# Walking an antibody Fv across a helical face of a DUF721 domain protein

The target was a DUF721 domain-containing protein from Bacteroidia; the sequence below may be one domain of it.

Target sequence: MRRSNTQNLGQLLKDFVRDQRIDGKMKELEVVGHCQEMLGQTMGRYLRHISVKDGVLYLDLESSVVRSELMMLREELRARLNEKMGEEVIRKVVLR

The binder was an antibody Fv, a paired VH and VL.

Starting design: VH: EVQLQQSGPELVKPGASVKISCKTSGYTFTSGSMYWVKQSLGKSLEWIGGNIIVDDETTYKQFFKGKATLTVDKSSSTAYMELRSLTSEDSAVYYCARASLLNGDAMDFWGQGTSVTVSS VL: DIVMTQSQKFMSTSVGDRVSVTCKSSQNVGRYLAWYQQKPGQSPKALIYSADTRFSGVPDHFTGSGSGTDFTLTISNVQSADLAEYFCQQYNSDPYTFGGGTKLEIK

Binder residues carry the prefix H: or L:, and target residues are introduced as the target's. Numbering runs sequentially along each chain. Every structure and every binding outcome described here was computed; none was measured in a laboratory.

The site lay almost entirely on helices, with G40 in a loop. It mixed a greasy strip (M38, L39, M43, V65, V66, L70, M72, L73, L77) with charged residues: E37, E69 and E76 were acidic, while R45, R80 and K84 were basic.

In the starting model, the heavy chain covered most of the strip. H:L101 and H:L102 in CDR-H3 packed around the target's L73, and H:G104 paired backbone to backbone with M38. H:T30 in CDR-H1 hydrogen-bonded to E69, and H:D55 and H:E57 in CDR-H2 formed salt bridges with R45. The light chain held the other edge, where L:R31 paired with E37 and L:D52 with K84.

Each mutant below was compared with the reference, meaning the best design so far.

## 1. L:N92Y

This substitution in CDR-L3 replaced a small polar side chain with a large aromatic one. The mutant was predicted to bind about as well as the reference, which stayed in place. L:N92 had hydrogen-bonded to the target's Q41; L:Y92 still reached Q41, but through its backbone. The tyrosine ring therefore added no listed contact of its own, which may be why its size brought no predicted benefit.

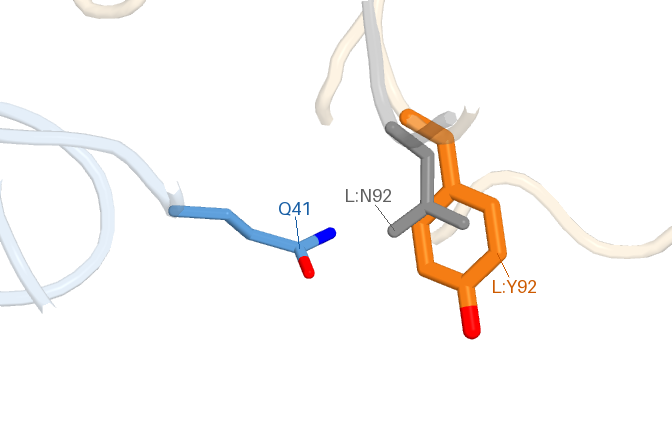
Close-up of L:N92Y, with the old side chain in gray, the new one in orange and the target's Q41 in blue. In every panel, a dashed line is a polar contact in that particular model; the description keeps to bonds found in a majority of the models.

## 2. H:S100H

Here a small serine in CDR-H3 became histidine. The mutant was a better predicted binder and became the new reference, so H:H100 was carried forward. H:S100 had made no steady contact with the target, whereas H:H100 packed on L73. Nearby, H:L101 lost its packing on E69. A plausible reason for the gain is that the larger aromatic side chain covered part of the greasy strip that serine had left open.

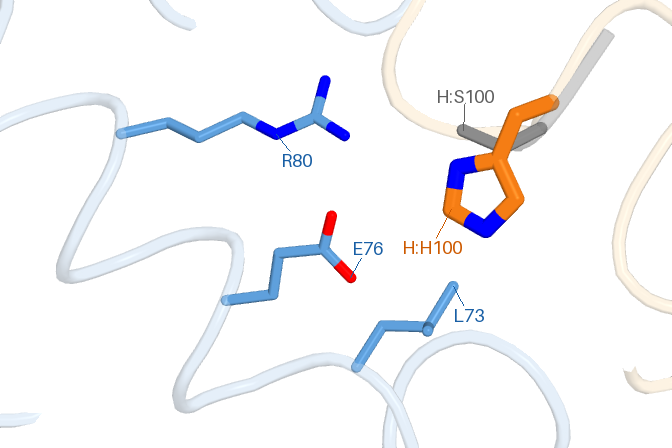
Close-up of H:S100H with the target's L73, E76 and R80.

## 3. H:G104I

Also in CDR-H3, this substitution gave a glycine a bulky, branched side chain. The predicted loss was large, and the reference was kept. H:G104 had paired backbone to backbone with the target's M38. In the mutant that pairing was gone, and H:I104 packed on T42 instead. H:L102 also lost its backbone hydrogen bond to R80, while a few packing contacts appeared elsewhere. Probably there was no room for the added bulk where the loop backbone ran close to the target.

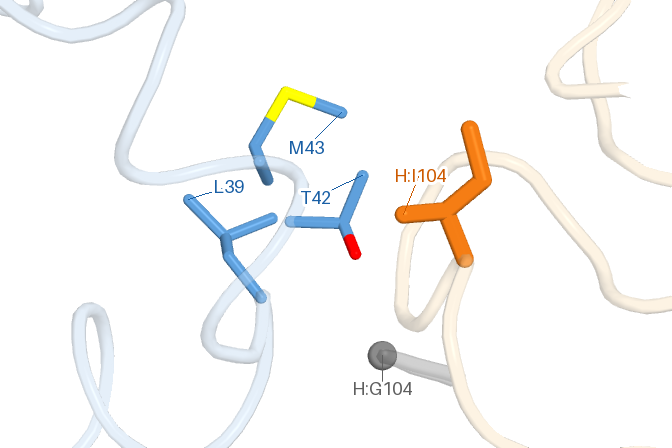
Close-up of H:G104I, the old binder laid onto the new pose, with the target's L39, T42 and M43.

## 4. H:N103D

This substitution put a negative charge in CDR-H3, next to the glycine just discussed. No real change in binding was predicted, so the reference stood. H:N103 had made only slight contact with the target's M38 and R80; H:D103 formed a salt bridge with R80. The opposite charges explain the new contact, but the contacts do not show why it brought no predicted gain.

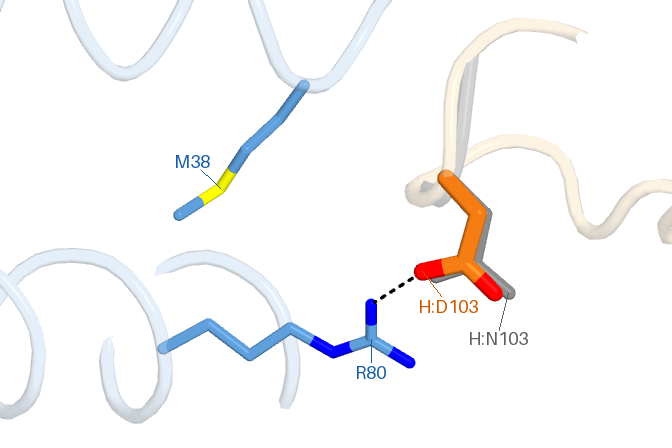
Close-up of H:N103D with the target's M38 and R80.

## 5. H:Y35R

In CDR-H1, an aromatic residue was exchanged for a long, positively charged one. The mutant and the reference came out level in the predictions, and the substitution was not kept. H:Y35 had only grazed the target's T42, while H:R35 hydrogen-bonded to it. T42 is polar but uncharged, so it could accommodate arginine without offering its charge a partner, which may be why the extra bond counted for little.

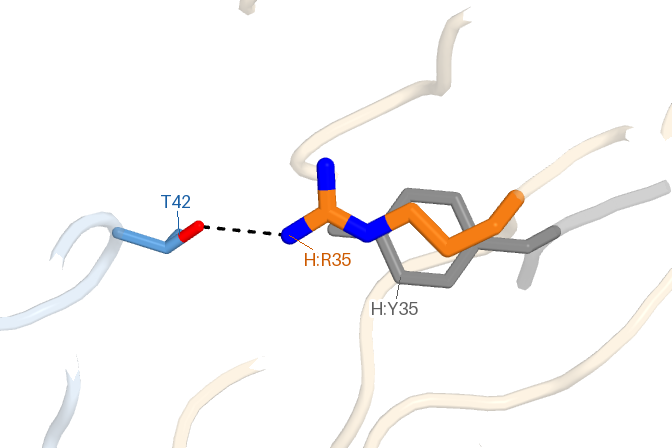
Close-up of H:Y35R with the target's T42.

## 6. L:Y32S

This substitution in CDR-L1 cut a tyrosine down to serine. The mutant was a poorer predicted binder, and the reference was retained. L:Y32 had packed on the target's E37, whereas L:S32 made no steady contact. The simplest inference is that serine was too small to replace the surface that the aromatic ring had covered at this edge of the site.

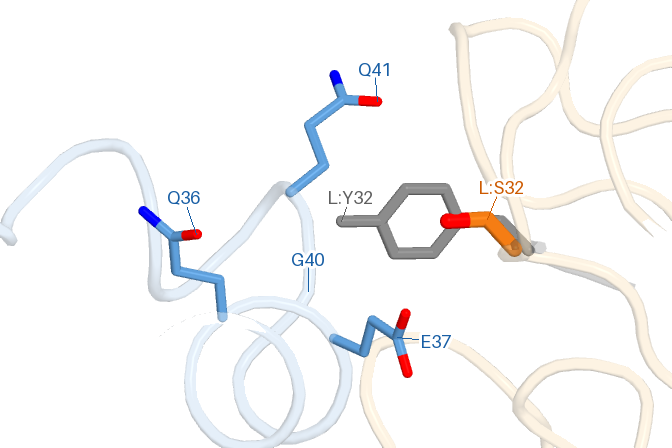
Close-up of L:Y32S with the target's Q36, E37, G40 and Q41.

## 7. H:T28P/D105P

Two prolines went in together, one in CDR-H1 and one in CDR-H3. The modelled interaction became far weaker, and neither substitution was carried forward. In the reference, H:T28 had lightly touched the target's E69, and H:D105 had hydrogen-bonded to T42. Neither proline could be placed reliably in the model, so its new contacts cannot be read. Proline's side chain cannot replace the hydrogen bond made by aspartate, but the pair was not separated, and the loss cannot be assigned to either position.

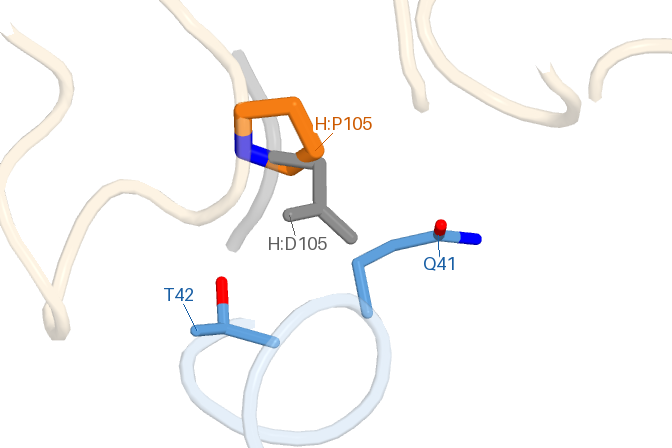
Close-up of H:D105P with the target's Q41 and T42.

## 8. H:L101P

This substitution changed a CDR-H3 leucine to proline, swapping one nonpolar side chain for a more compact one. Predicted binding was essentially unchanged, and the reference remained. H:L101 had packed on the target's M43, L70 and L73. H:P101 kept M43 and L73 and gave up L70. Since proline is also nonpolar, it may have preserved enough of the greasy contact to hold the prediction level.

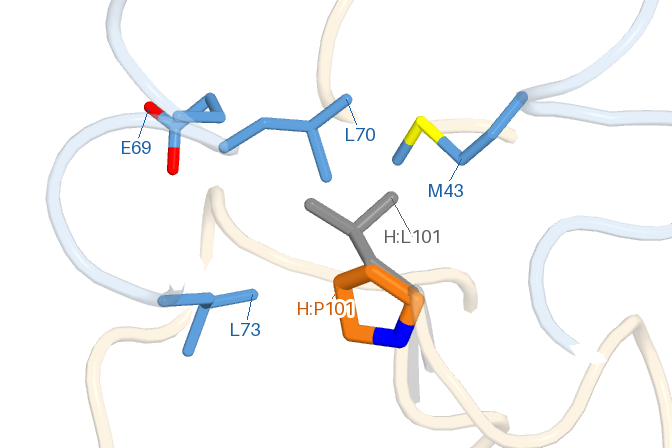
Close-up of H:L101P with the target's M43, E69, L70 and L73.

## 9. H:H100W

The histidine gained earlier in CDR-H3 was now replaced by the larger tryptophan. Binding was predicted to be about the same, so H:H100 stayed. The histidine had packed on the target's L73; H:W100 did so too and spread onto E76 and R80. Both aromatic side chains covered L73, which may be the contact that mattered here. The extra reach over two charged residues brought no clear predicted return.

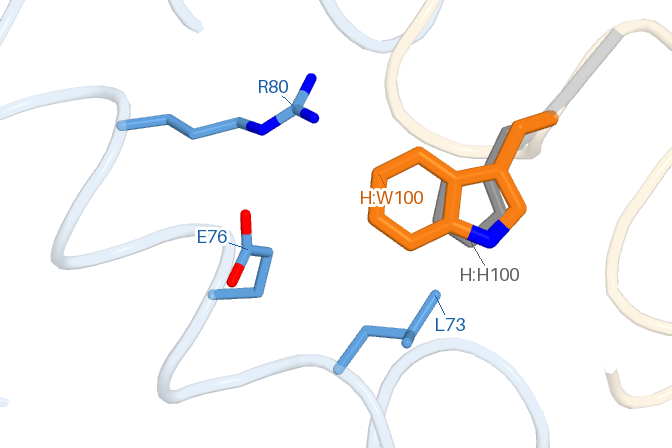
Close-up of H:H100W with the target's L73, E76 and R80.

## 10. H:L102V

This substitution shortened a CDR-H3 leucine to valine. The mutant was a far poorer predicted binder, and the reference was kept. H:L102 had packed on the target's L73, E76 and L77 while its backbone hydrogen-bonded to R80. H:V102 still packed on L73 and E76, and now on R80, but it lost both L77 and the backbone hydrogen bond. The shorter side chain probably filled the greasy surface less well, and the lost backbone bond may have added to the damage.

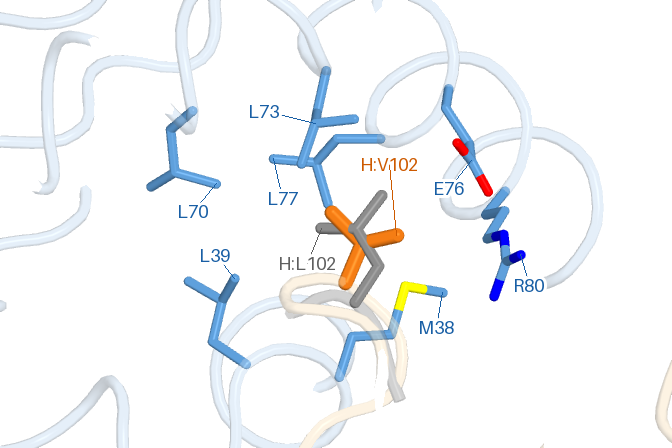
Close-up of H:L102V with the target's M38, L39, L70, L73, E76, L77 and R80.

## 11. L:S50Y

In CDR-L2, a small serine became a tyrosine. The result was a predicted loss, and the serine was retained. L:S50 had barely met the target's E37, while L:Y50 packed on it. The mutant thus gained a contact yet scored as a weaker binder in the model, and the listed contacts do not explain why.

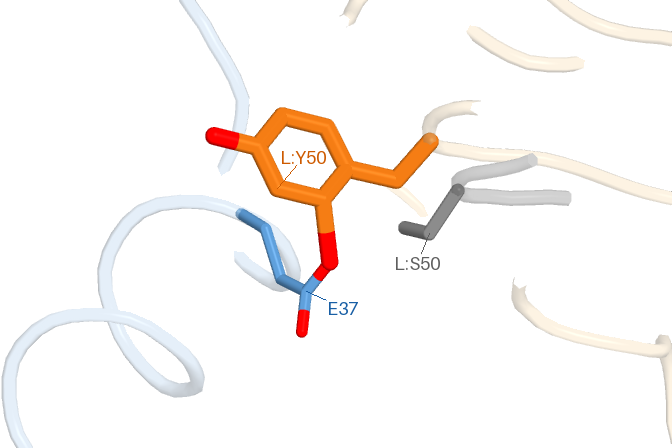
Close-up of L:S50Y with the target's E37.

## 12. H:L101I/L102Y

These two substitutions changed neighboring CDR-H3 leucines, one to a branched isomer and the other to a polar-tipped aromatic. Together they caused a large predicted loss, and the reference stood. H:I101 kept the target's M43 and L70 but lost L73. H:Y102 touched more residues than H:L102 had, including L39 and L70, and hydrogen-bonded to the backbone of L73. However, the backbone bond from position 102 to R80 disappeared, as did H:H100's packing on L73. That backbone bond was also missing from the H:L102V mutant, so its loss may have contributed, though the pair was not tested separately.

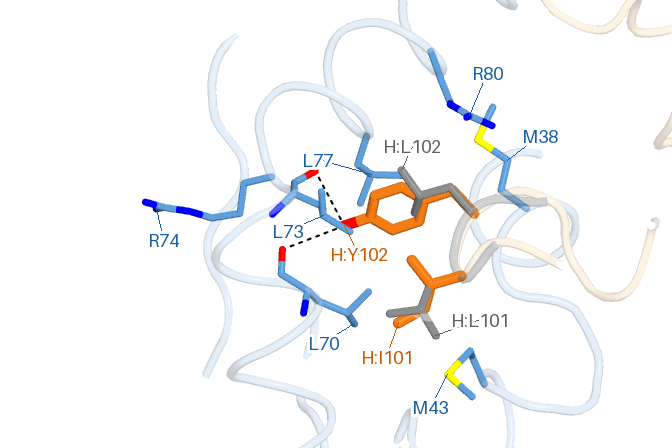
Close-up of H:L101I/L102Y with the target's M38, M43, L70, L73, R74, L77 and R80.

## 13. H:N103E/L:S50Y

This mutant combined an acidic residue in CDR-H3 with the CDR-L2 tyrosine seen before. It was a poorer predicted binder, and neither substitution was adopted. H:E103 packed on the target's R80 and formed a salt bridge with it, where H:N103 had made only light contact. L:Y50 packed on and hydrogen-bonded to E37, but L:R31 lost its packing there. L:S50Y had also been unfavorable alone, so it may account for the loss; H:N103E was never isolated.

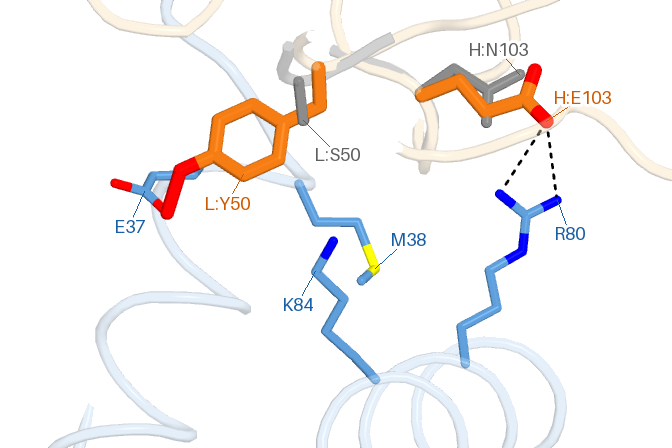
Close-up of H:N103E/L:S50Y with the target's E37, M38, R80 and K84.

## 14. H:T28N/L:D94E

One substitution lay in CDR-H1 and the other in CDR-L3, where one acidic residue replaced another. The pair gave a better predicted binder, and both were carried into the new reference. H:T28 had only brushed the target's E69, whereas H:N28 hydrogen-bonded to it. Position L:94 made no steady contact before or after, though L:Y32 gained packing on Q41. Asparagine's polar side chain suits a charged partner such as E69, but the two substitutions were not tested apart, so the credit remains open.

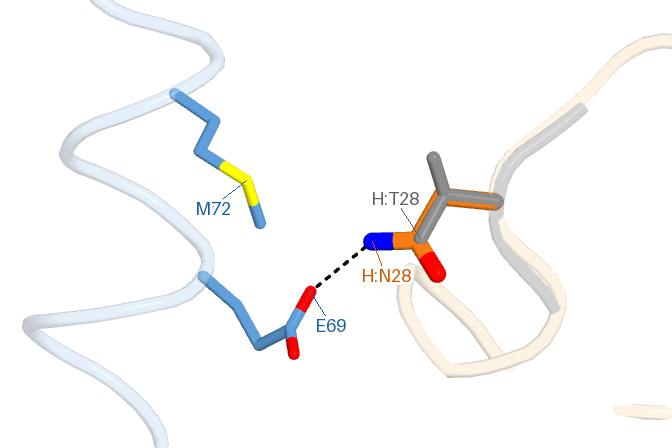
Close-up of H:T28N with the target's E69 and M72.

## 15. H:S33N

This substitution in CDR-H1 replaced serine with the larger, polar asparagine. The mutant was a better predicted binder and became the reference. H:S33 had made no steady contact, and H:N33 itself only grazed the target's T42. The clearer changes lay nearby: the backbone of H:S31 hydrogen-bonded to E69, and L:Y96 hydrogen-bonded to T42, while H:D55 lost its salt bridge with R45. The gain may therefore have been indirect, though the contacts do not settle it.

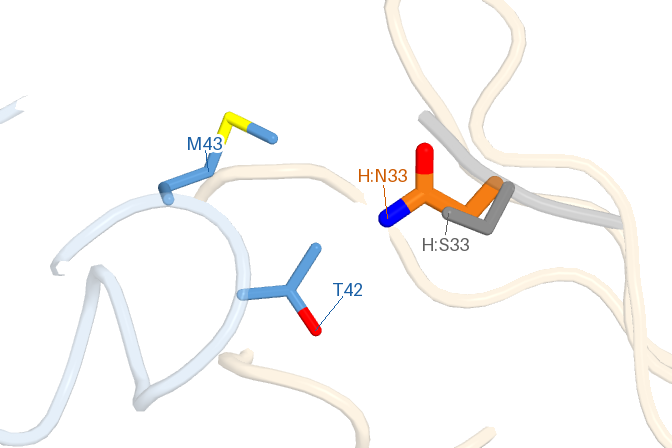
Close-up of H:S33N with the target's T42 and M43.

## The finished design

The H:S33N mutant was the overall best, carrying H:S100H, H:T28N, L:D94E and H:S33N. It was predicted to bind far better than the starting design.

Finished design: VH: EVQLQQSGPELVKPGASVKISCKTSGYNFTSGNMYWVKQSLGKSLEWIGGNIIVDDETTYKQFFKGKATLTVDKSSSTAYMELRSLTSEDSAVYYCARAHLLNGDAMDFWGQGTSVTVSS VL: DIVMTQSQKFMSTSVGDRVSVTCKSSQNVGRYLAWYQQKPGQSPKALIYSADTRFSGVPDHFTGSGSGTDFTLTISNVQSADLAEYFCQQYNSEPYTFGGGTKLEIK

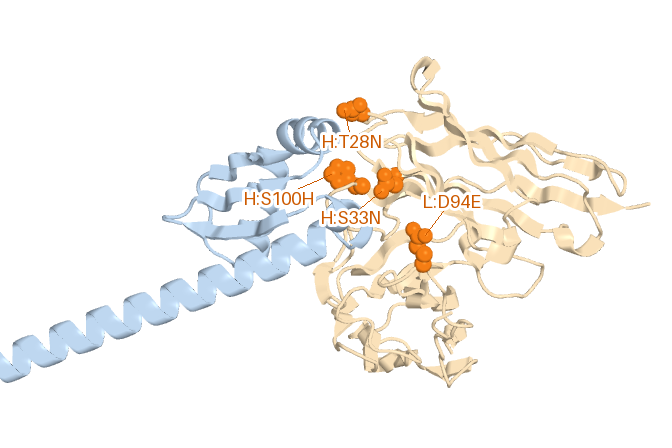
The whole final complex, with the target in pale blue, the binder in pale orange, and side chains that differ from the start as orange spheres.

## What this target wants from a binder

The predictions favor a CDR-H3 that lays nonpolar and aromatic side chains along the target's helical strip. Position H:102 was the most demanding: they favor leucine there, with its backbone bonded to R80, over valine or, in a paired test, tyrosine. H:101 tolerated proline, so a nonpolar residue seemed sufficient; isoleucine was tried only alongside H:L102Y. At H:100, an aromatic residue over L73 was favored, and tryptophan offered no clear advantage over histidine. H:G104 is best left as glycine, beside M38.

In CDR-H1, small polar residues around E69 look suitable, with H:N28, H:T30 and H:S31 all hydrogen-bonding to it in the finished model. The support for H:N28 is shared with L:D94E. On the light chain, the predictions favor keeping the aromatic L:Y32 near E37 and the small L:S50, alongside the charge pairs L:R31 with E37 and L:D52 with K84, which were never tested by substitution.

What to avoid is bulk at H:104 or L:50, and the paired prolines at H:28 and H:105. A new contact is also no guarantee of a gain: an added salt bridge to R80 or hydrogen bond to T42 left predicted binding unchanged.